The target is a DUF433 domain-containing protein from Chloroflexota.

Target sequence: MTTPTAAFNVTAAHITKTPDVRGGKPCIAGRGIKVQNVYVWHEHLGMSADEIASAYSLSLVQVHAALTYAFEHLDEIRTDILEGERIAEAIQKQNPSRIQEKLNHIQKDGD

Starting binder sequence: SEEEAVKKFRKLIHKLAFSDEKQRKKILKEIKKLIKENIKSDKAVEKALNIIKYAITMSDNEKVILHLIDLRWELINQ

Backbone model:
Amino acid sequence: MTTPTAAFNVTAAHITKTPDVRGGKPCIAGRGIKVQNVYVWHEHLGMSADEIASAYSLSLVQVHAALTYAFEHLDEIRTDILEGERIAEAIQKQNPSRIQEKLNHIQKDGD
Amino acid sequence: SEEEAVKKFRKLIHKLAFSDEKQRKKILKEIKKLIKENIKSDKAVEKALNIIKYAITMSDNEKVILHLIDLRWELINQ
Repeated sequence: MTTPTAAFNVTAAHITKTPDVRGGKPCIAGRGIKVQNVYVWHEHLGMSADEIASAYSLSLVQVHAALTYAFEHLDEIRTDILEGERIAEAIQKQNPSRIQEKLNHIQKDGD
Repeated sequence: SEEEAVKKFRKLIHKLAFSDEKQRKKILKEIKKLIKENIKSDKAVEKALNIIKYAITMSDNEKVILHLIDLRWELINQ
């Protein structure tokens, strides 16, 4: 049985984790654009790779590297997205007066 | 068209997340106008709510998150 002598990580040149950049989350190298954002734009918001590249001034190599990383690390990416949801819920809970102000406006307008 | 309105909505939500406070007031005004005038059908509202949902989870900025929560309320209650 022949064992490969090398394996190449095609995303290694394009995806970085840097402690002080976006909380250490995987990003497109040299940009503050998280891999999870590209994943969400493509998989949940229906943007094509071409649309993402054009909208955010990225090369197609950068977009596909982000998507490849995301599909190779789905548990990590999904956990990061859930963490963002948890943080957003905590912020909403900490600011109940803002929600109450919206409810008060509805009661006034509704008469 | 409603498709163009939803595409514009997505672009404005992105700009909100990457703007400074000076520009946010203008962007919020544009978003609210777009909601009231152009995002009316159930399908368009569902797409807009989905855009906001993921913008909230991807934002690092509490002020932006609070604005997005307010916009979500506007969509639900129109």

Every structure and every effect on binding described here came from computation, not from experiment.

## Candidate 1

Given Leu66Asp + Ile69Tyr, the binder was expected to fall short of the starting design in binding the target. In the binder's fourth helix, Leu66 had rested against target Ile91 and Asn95, and Ile69 against Gln92. The candidate could not be placed reliably on the target. A carboxylate beside nonpolar Ile91 may have been costly, but the two swaps could not be separated. The starting sequence remained the working design.

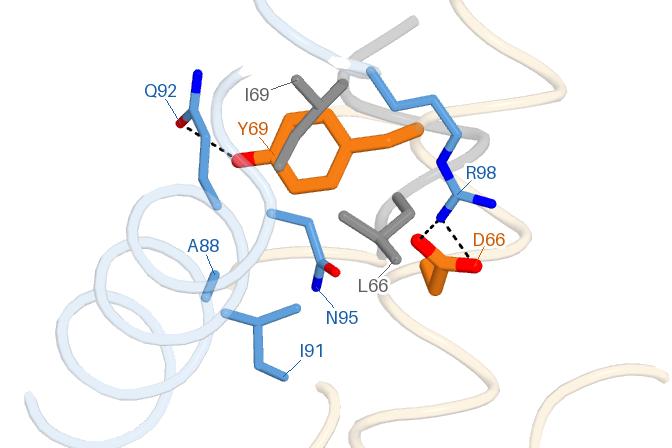
Leu66Asp + Ile69Tyr near target Ile91, Gln92 and Asn95, with old side chains gray, new ones orange and target residues blue. Throughout, dashed lines are the polar contacts of just the one model drawn; the text goes by what most predictions agree on, which may be fewer bonds.

## Candidate 2

If the binder took on Arg10His + Ile69Tyr, its engagement with the target was predicted to be enhanced. His10, in the first helix, kept arginine's contact with target Met47 and added a hydrogen bond to Tyr56. Tyr69 reached target Ala88 as well as Gln92, while binder Ile56 lost its packing against Ala88. Either ring could have helped, and both were carried forward. Tyr69's acceptance here made Leu66Asp the likelier problem in candidate 1.

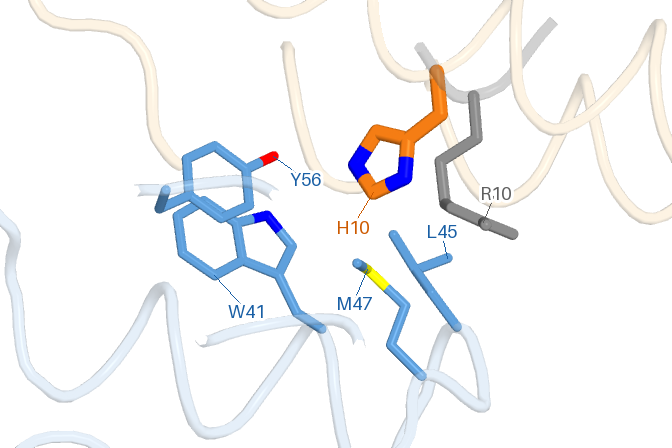
Arg10His with target Trp41, Leu45, Met47 and Tyr56.

## Candidate 3

For binding to the target, Leu66Phe + Asp70Gly was computed to be severely detrimental. Leu66 had lain against target Ile91 and Asn95, and Asp70 had hydrogen-bonded to Ser97. No dependable binding arrangement emerged after the swaps. Phenylalanine may have crowded the site, or glycine may have destabilized the fourth helix. Neither was kept.

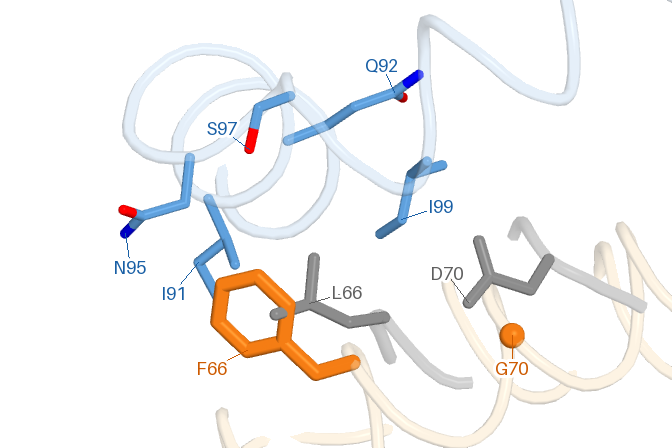
Leu66Phe + Asp70Gly near target Ile91, Asn95 and Ser97.

## Candidate 4

Provided Asn50Lys was present, the binder's hold on the target was predicted to tighten. Asn50, in the third helix, had only grazed target Leu45. Lysine laid its longer chain against Leu45 and hydrogen-bonded to the backbone of His44. The gain probably came from combining a nonpolar stem with a donor able to reach that backbone. Lys50 joined the working design.

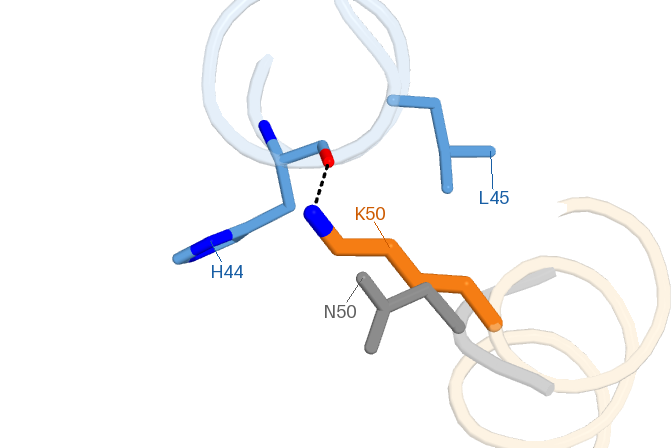
Asn50Lys with target His44 and Leu45.

## Candidate 5

His10Ser + Lys50Ile drew a prediction of weaker binding. His10 had by now been hydrogen-bonding to target Trp41 and Tyr56 and nestling against Trp41 and Met47, whereas serine made no lasting contact. Ile50 lost the bond to the target's His44 backbone and merely brushed Leu45. New packing of binder Tyr54 against Leu45 and Met58 against Trp41 apparently did not compensate for the shorter reach at both sites. The pair was dropped.

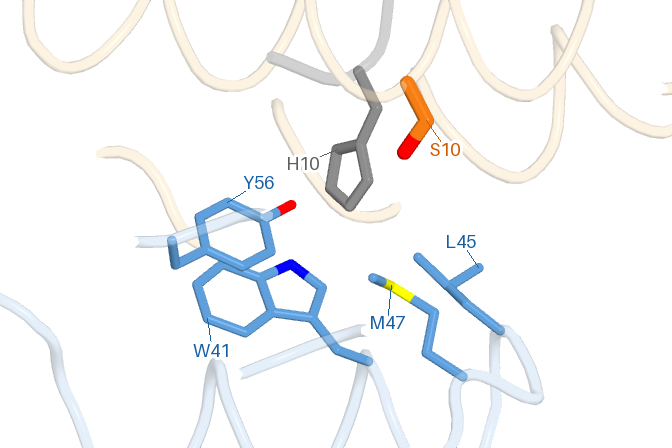
His10Ser with target Trp41, Leu45, Met47 and Tyr56.

## Candidate 6

Given Ile65Val + Asp70Gly, the candidate was expected to bind far less well than the working design. Ile65 had covered target Ala88 and Ile91, while Asp70 had no persistent partner at this stage. The candidate's position on the target was too uncertain to assign contacts. Glycine was shared with candidate 3, which suggested a cost to the helix itself, though valine's smaller size could also have mattered. Both swaps were set aside.

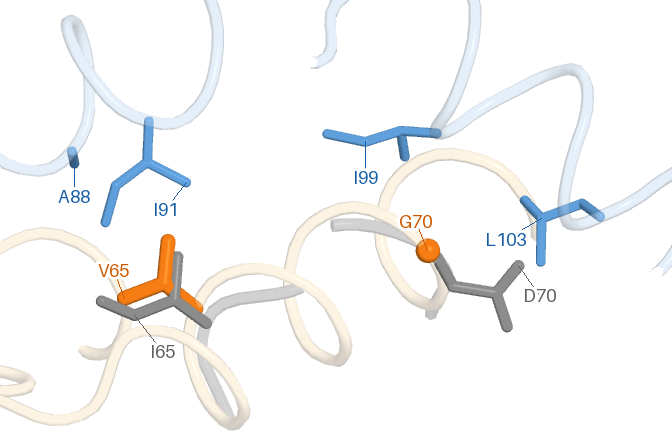
Ile65Val + Asp70Gly near target Ala88, Ile91 and Ile99.

## Candidate 7

If the binder took on Ile51Ala + Asp60Ala, its predicted engagement was greatly impaired. Asp60, in the loop between the third and fourth helices, had formed salt bridges with target Arg22 and Lys34, and Ile51 had lightly touched Leu45. No credible complex was obtained. Removing the acid facing those basic residues was a plausible cause, although Ile51 may also have supported the binder's fold. The working design stayed as it was.

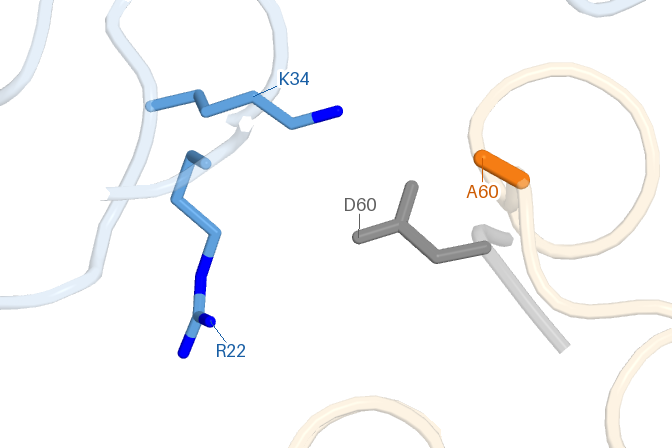
Asp60Ala with target Arg22 and Lys34.

## Candidate 8

For modelled binding, Glu62Leu was strongly detrimental. At the start of the fourth helix, leucine sat against target Ile91 just as glutamate had. However, binder Ile65 lost contact with Ala88 and Leu66 with Ile91, while binder Ile56 regained Ala88. The branched side chain may have shifted how the helix lay, despite looking like a good match for Ile91. Glu62 was retained.

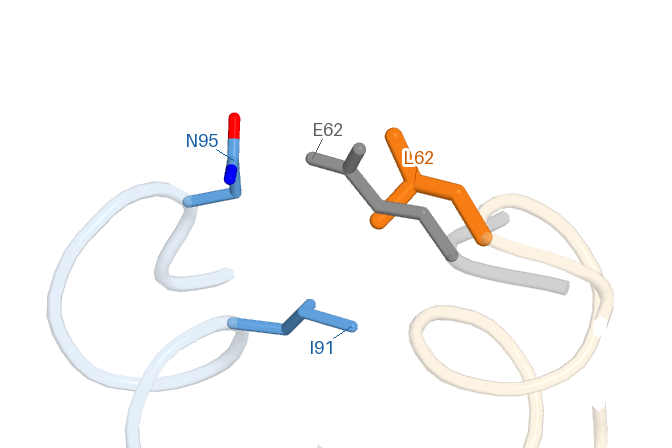
Glu62Leu with target Ile91 and Asn95.

## Candidate 9

Provided Glu3Lys was present, the binder's grip was expected to hold at about the same level. Neither side chain at this position, early in the first helix, made a sustained contact with the target, which probably explained why reversing the charge mattered so little. The swap was not adopted.

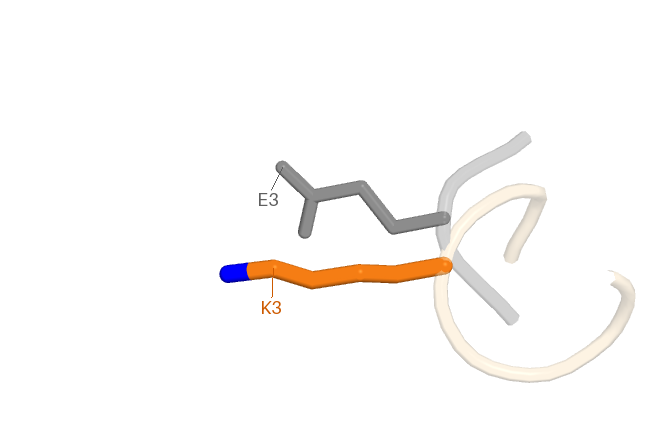
Glu3Lys, with no target residue close enough to be drawn.

## Candidate 10

Lys11Leu + Tyr54Trp drew a prediction of much stronger binding. In the first helix, Lys11 had only skimmed target Ala55, whereas leucine settled against Ala55 and Tyr56. In the third helix, Trp54 gave up tyrosine's hydrogen bond to target His44 but kept the packing with Val40 and His44 and extended it to Leu45 and Ile81. Wider nonpolar coverage seemed to outweigh the lost bond, though each swap's share was unknown. Both entered the working design.

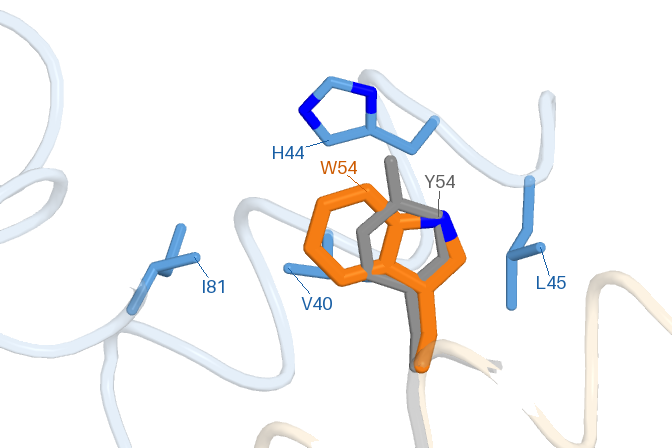
Tyr54Trp with target Val40, His44, Leu45 and Ile81.

## Candidate 11

Given Thr57Lys + Met58Tyr, the candidate was expected to fall far short of the working design in binding. Lys57 kept threonine's contacts with target Ile81 and Glu85. Tyr58 preserved the backbone hydrogen bond to target Lys34 and the packing with Asn37 and Val40, and it bonded to Trp41 but lost Gln36. Elsewhere, binder Trp54 lost Ile81, and Tyr69 lost a hydrogen bond to the Ala88 backbone. The added bulk on the third helix may have unsettled the wider fit, and the pair was discarded.

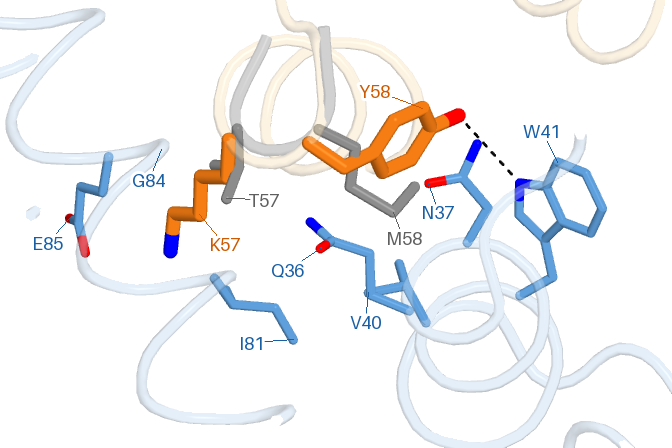
Thr57Lys + Met58Tyr near target Gln36, Asn37, Val40, Trp41, Ile81 and Glu85.

## Candidate 12

If the binder took on Tyr69His, its engagement was predicted to be sharply impaired. Tyrosine had lain against target Ala88 and Gln92 and hydrogen-bonded to the Ala88 backbone. Histidine stayed against Gln92 and bonded to it, but lost Ala88 altogether. This lone swap suggested that tyrosine's longer reach and hydroxyl mattered more than simply having a ring. Tyr69 stayed.

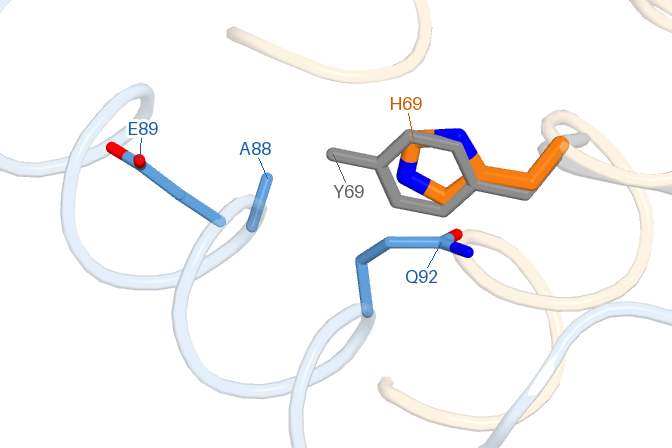
Tyr69His with target Ala88, Glu89 and Gln92.

## Candidate 13

For binding to the target, Met58Gln + Tyr69Asp was computed to be detrimental. Gln58 kept the backbone bond to target Lys34 and the contact with Val40, but lost Gln36 and Asn37. Asp69, like histidine, bonded to Gln92 and left Ala88. Binder Trp54 and Thr57 both lost Ile81. New contacts, from binder Asp70 to Ser97 and from Trp73 to Ser97 and Ile99, may have made the setback milder than with Tyr69His. Neither swap was carried forward.

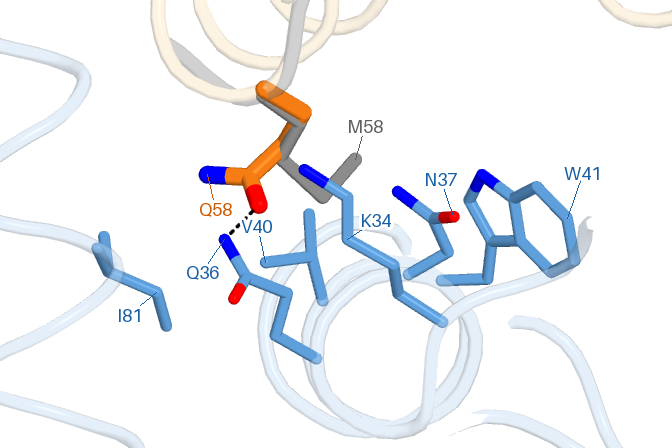
Met58Gln near target Lys34, Gln36, Asn37, Val40 and Ile81.

## Candidate 14

Provided Lys7Met + Trp73Glu was present, the binder's predicted hold tightened. In the first helix, Lys7 had lacked a stable partner, whereas methionine lay against target Met47, and binder His10 gained packing with Tyr56. Neither tryptophan nor glutamate at binder position 73 touched the target consistently. The new nonpolar contact was the more visible explanation, but it was not tested alone. Both swaps were kept.

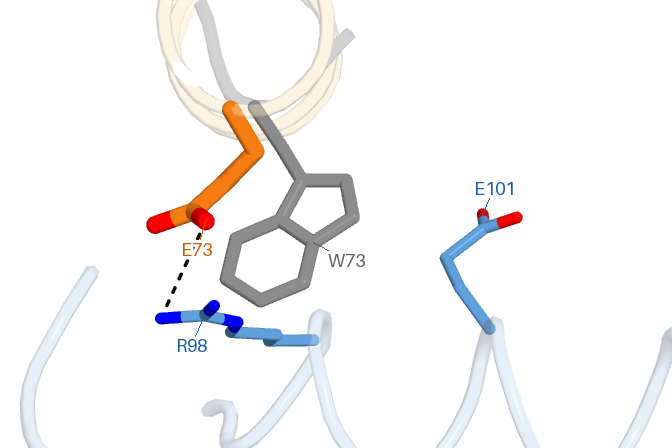
Trp73Glu near target Arg98 and Glu101.

## Candidate 15

Glu62Lys drew a prediction of essentially unchanged binding. Lysine lay against target Ile91 as glutamate had. Together with the leucine result, this suggested that the position suited a flexible stem with a charged tip of either sign. The working design kept Glu62.

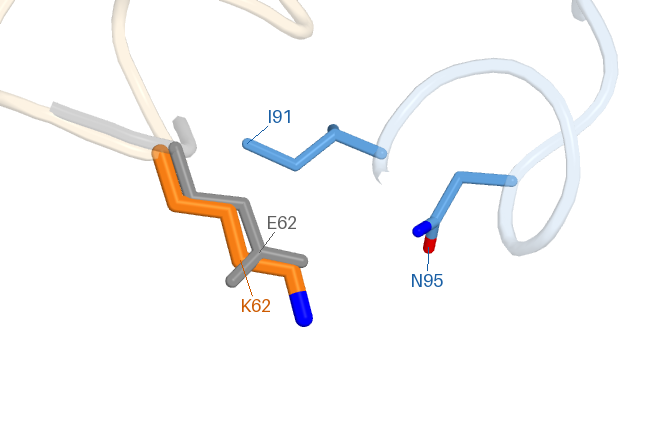
Glu62Lys with target Ile91 and Asn95.

## Candidate 16

Given Ile56Lys, the candidate was expected to bind far more weakly than the working design. Ile56, in the third helix, had been in marginal contact with target Ala88, and lysine only grazed Gly84 and Ala88. Binder Thr57 lost Ile81, while the Met58 backbone gained a hydrogen bond to Arg22. These small changes did not explain so large a loss, although isoleucine may have supported the binder's own packing. The swap was not kept.

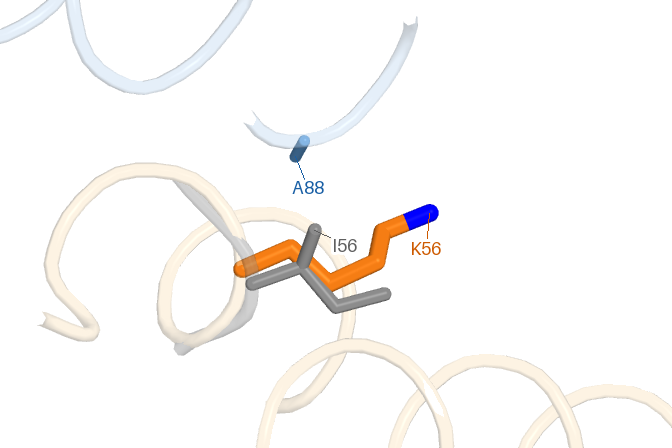
Ile56Lys with target Ala88.

## The final design

Candidate 14 was the best overall, with a confidently modelled interface and far stronger predicted binding than the start. It carried Lys7Met + Arg10His + Lys11Leu + Asn50Lys + Tyr54Trp + Ile69Tyr + Trp73Glu.

Final binder sequence: SEEEAVMKFHLLIHKLAFSDEKQRKKILKEIKKLIKENIKSDKAVEKALKIIKWAITMSDNEKVILHLYDLREELINQ

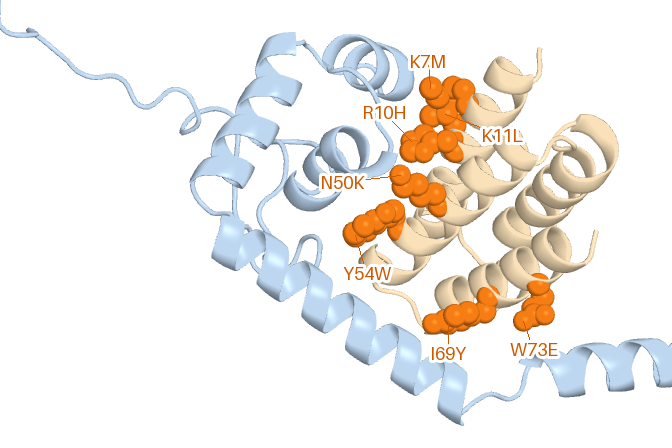
The final complex, with the target pale blue, the binder pale orange and side chains that differ from the start as orange spheres.

The predictions favored broad nonpolar coverage with a few well-placed polar contacts. On the binder's first helix, that meant Met7 and Leu11 flanking a hydrogen-bonding His10, together covering target Trp41, Met47, Ala55 and Tyr56. Binder His14 and Phe18 extended this face but were never varied.

On the third helix, they favored a long donor at position 50 for the target's His44 backbone, a large aromatic at 54 across Val40, His44, Leu45 and Ile81, and retention of Ile56, Thr57 and Met58. In the loop, they favored keeping acidic Asp60 opposite target Arg22 and Lys34. On the fourth helix, they favored glutamate or lysine at 62, aliphatic Ile65 and Leu66 against target Ile91, and tyrosine at 69 to reach the Ala88 backbone.

The clearest swaps to avoid, each tested alone, were Ile56Lys, Glu62Leu and Tyr69His. Paired swaps also argued, less directly, against glycine at binder position 70, aspartate or phenylalanine at 66, shorter side chains at 10 and 50, added bulk at 57 and 58, and loss of the acid at 60.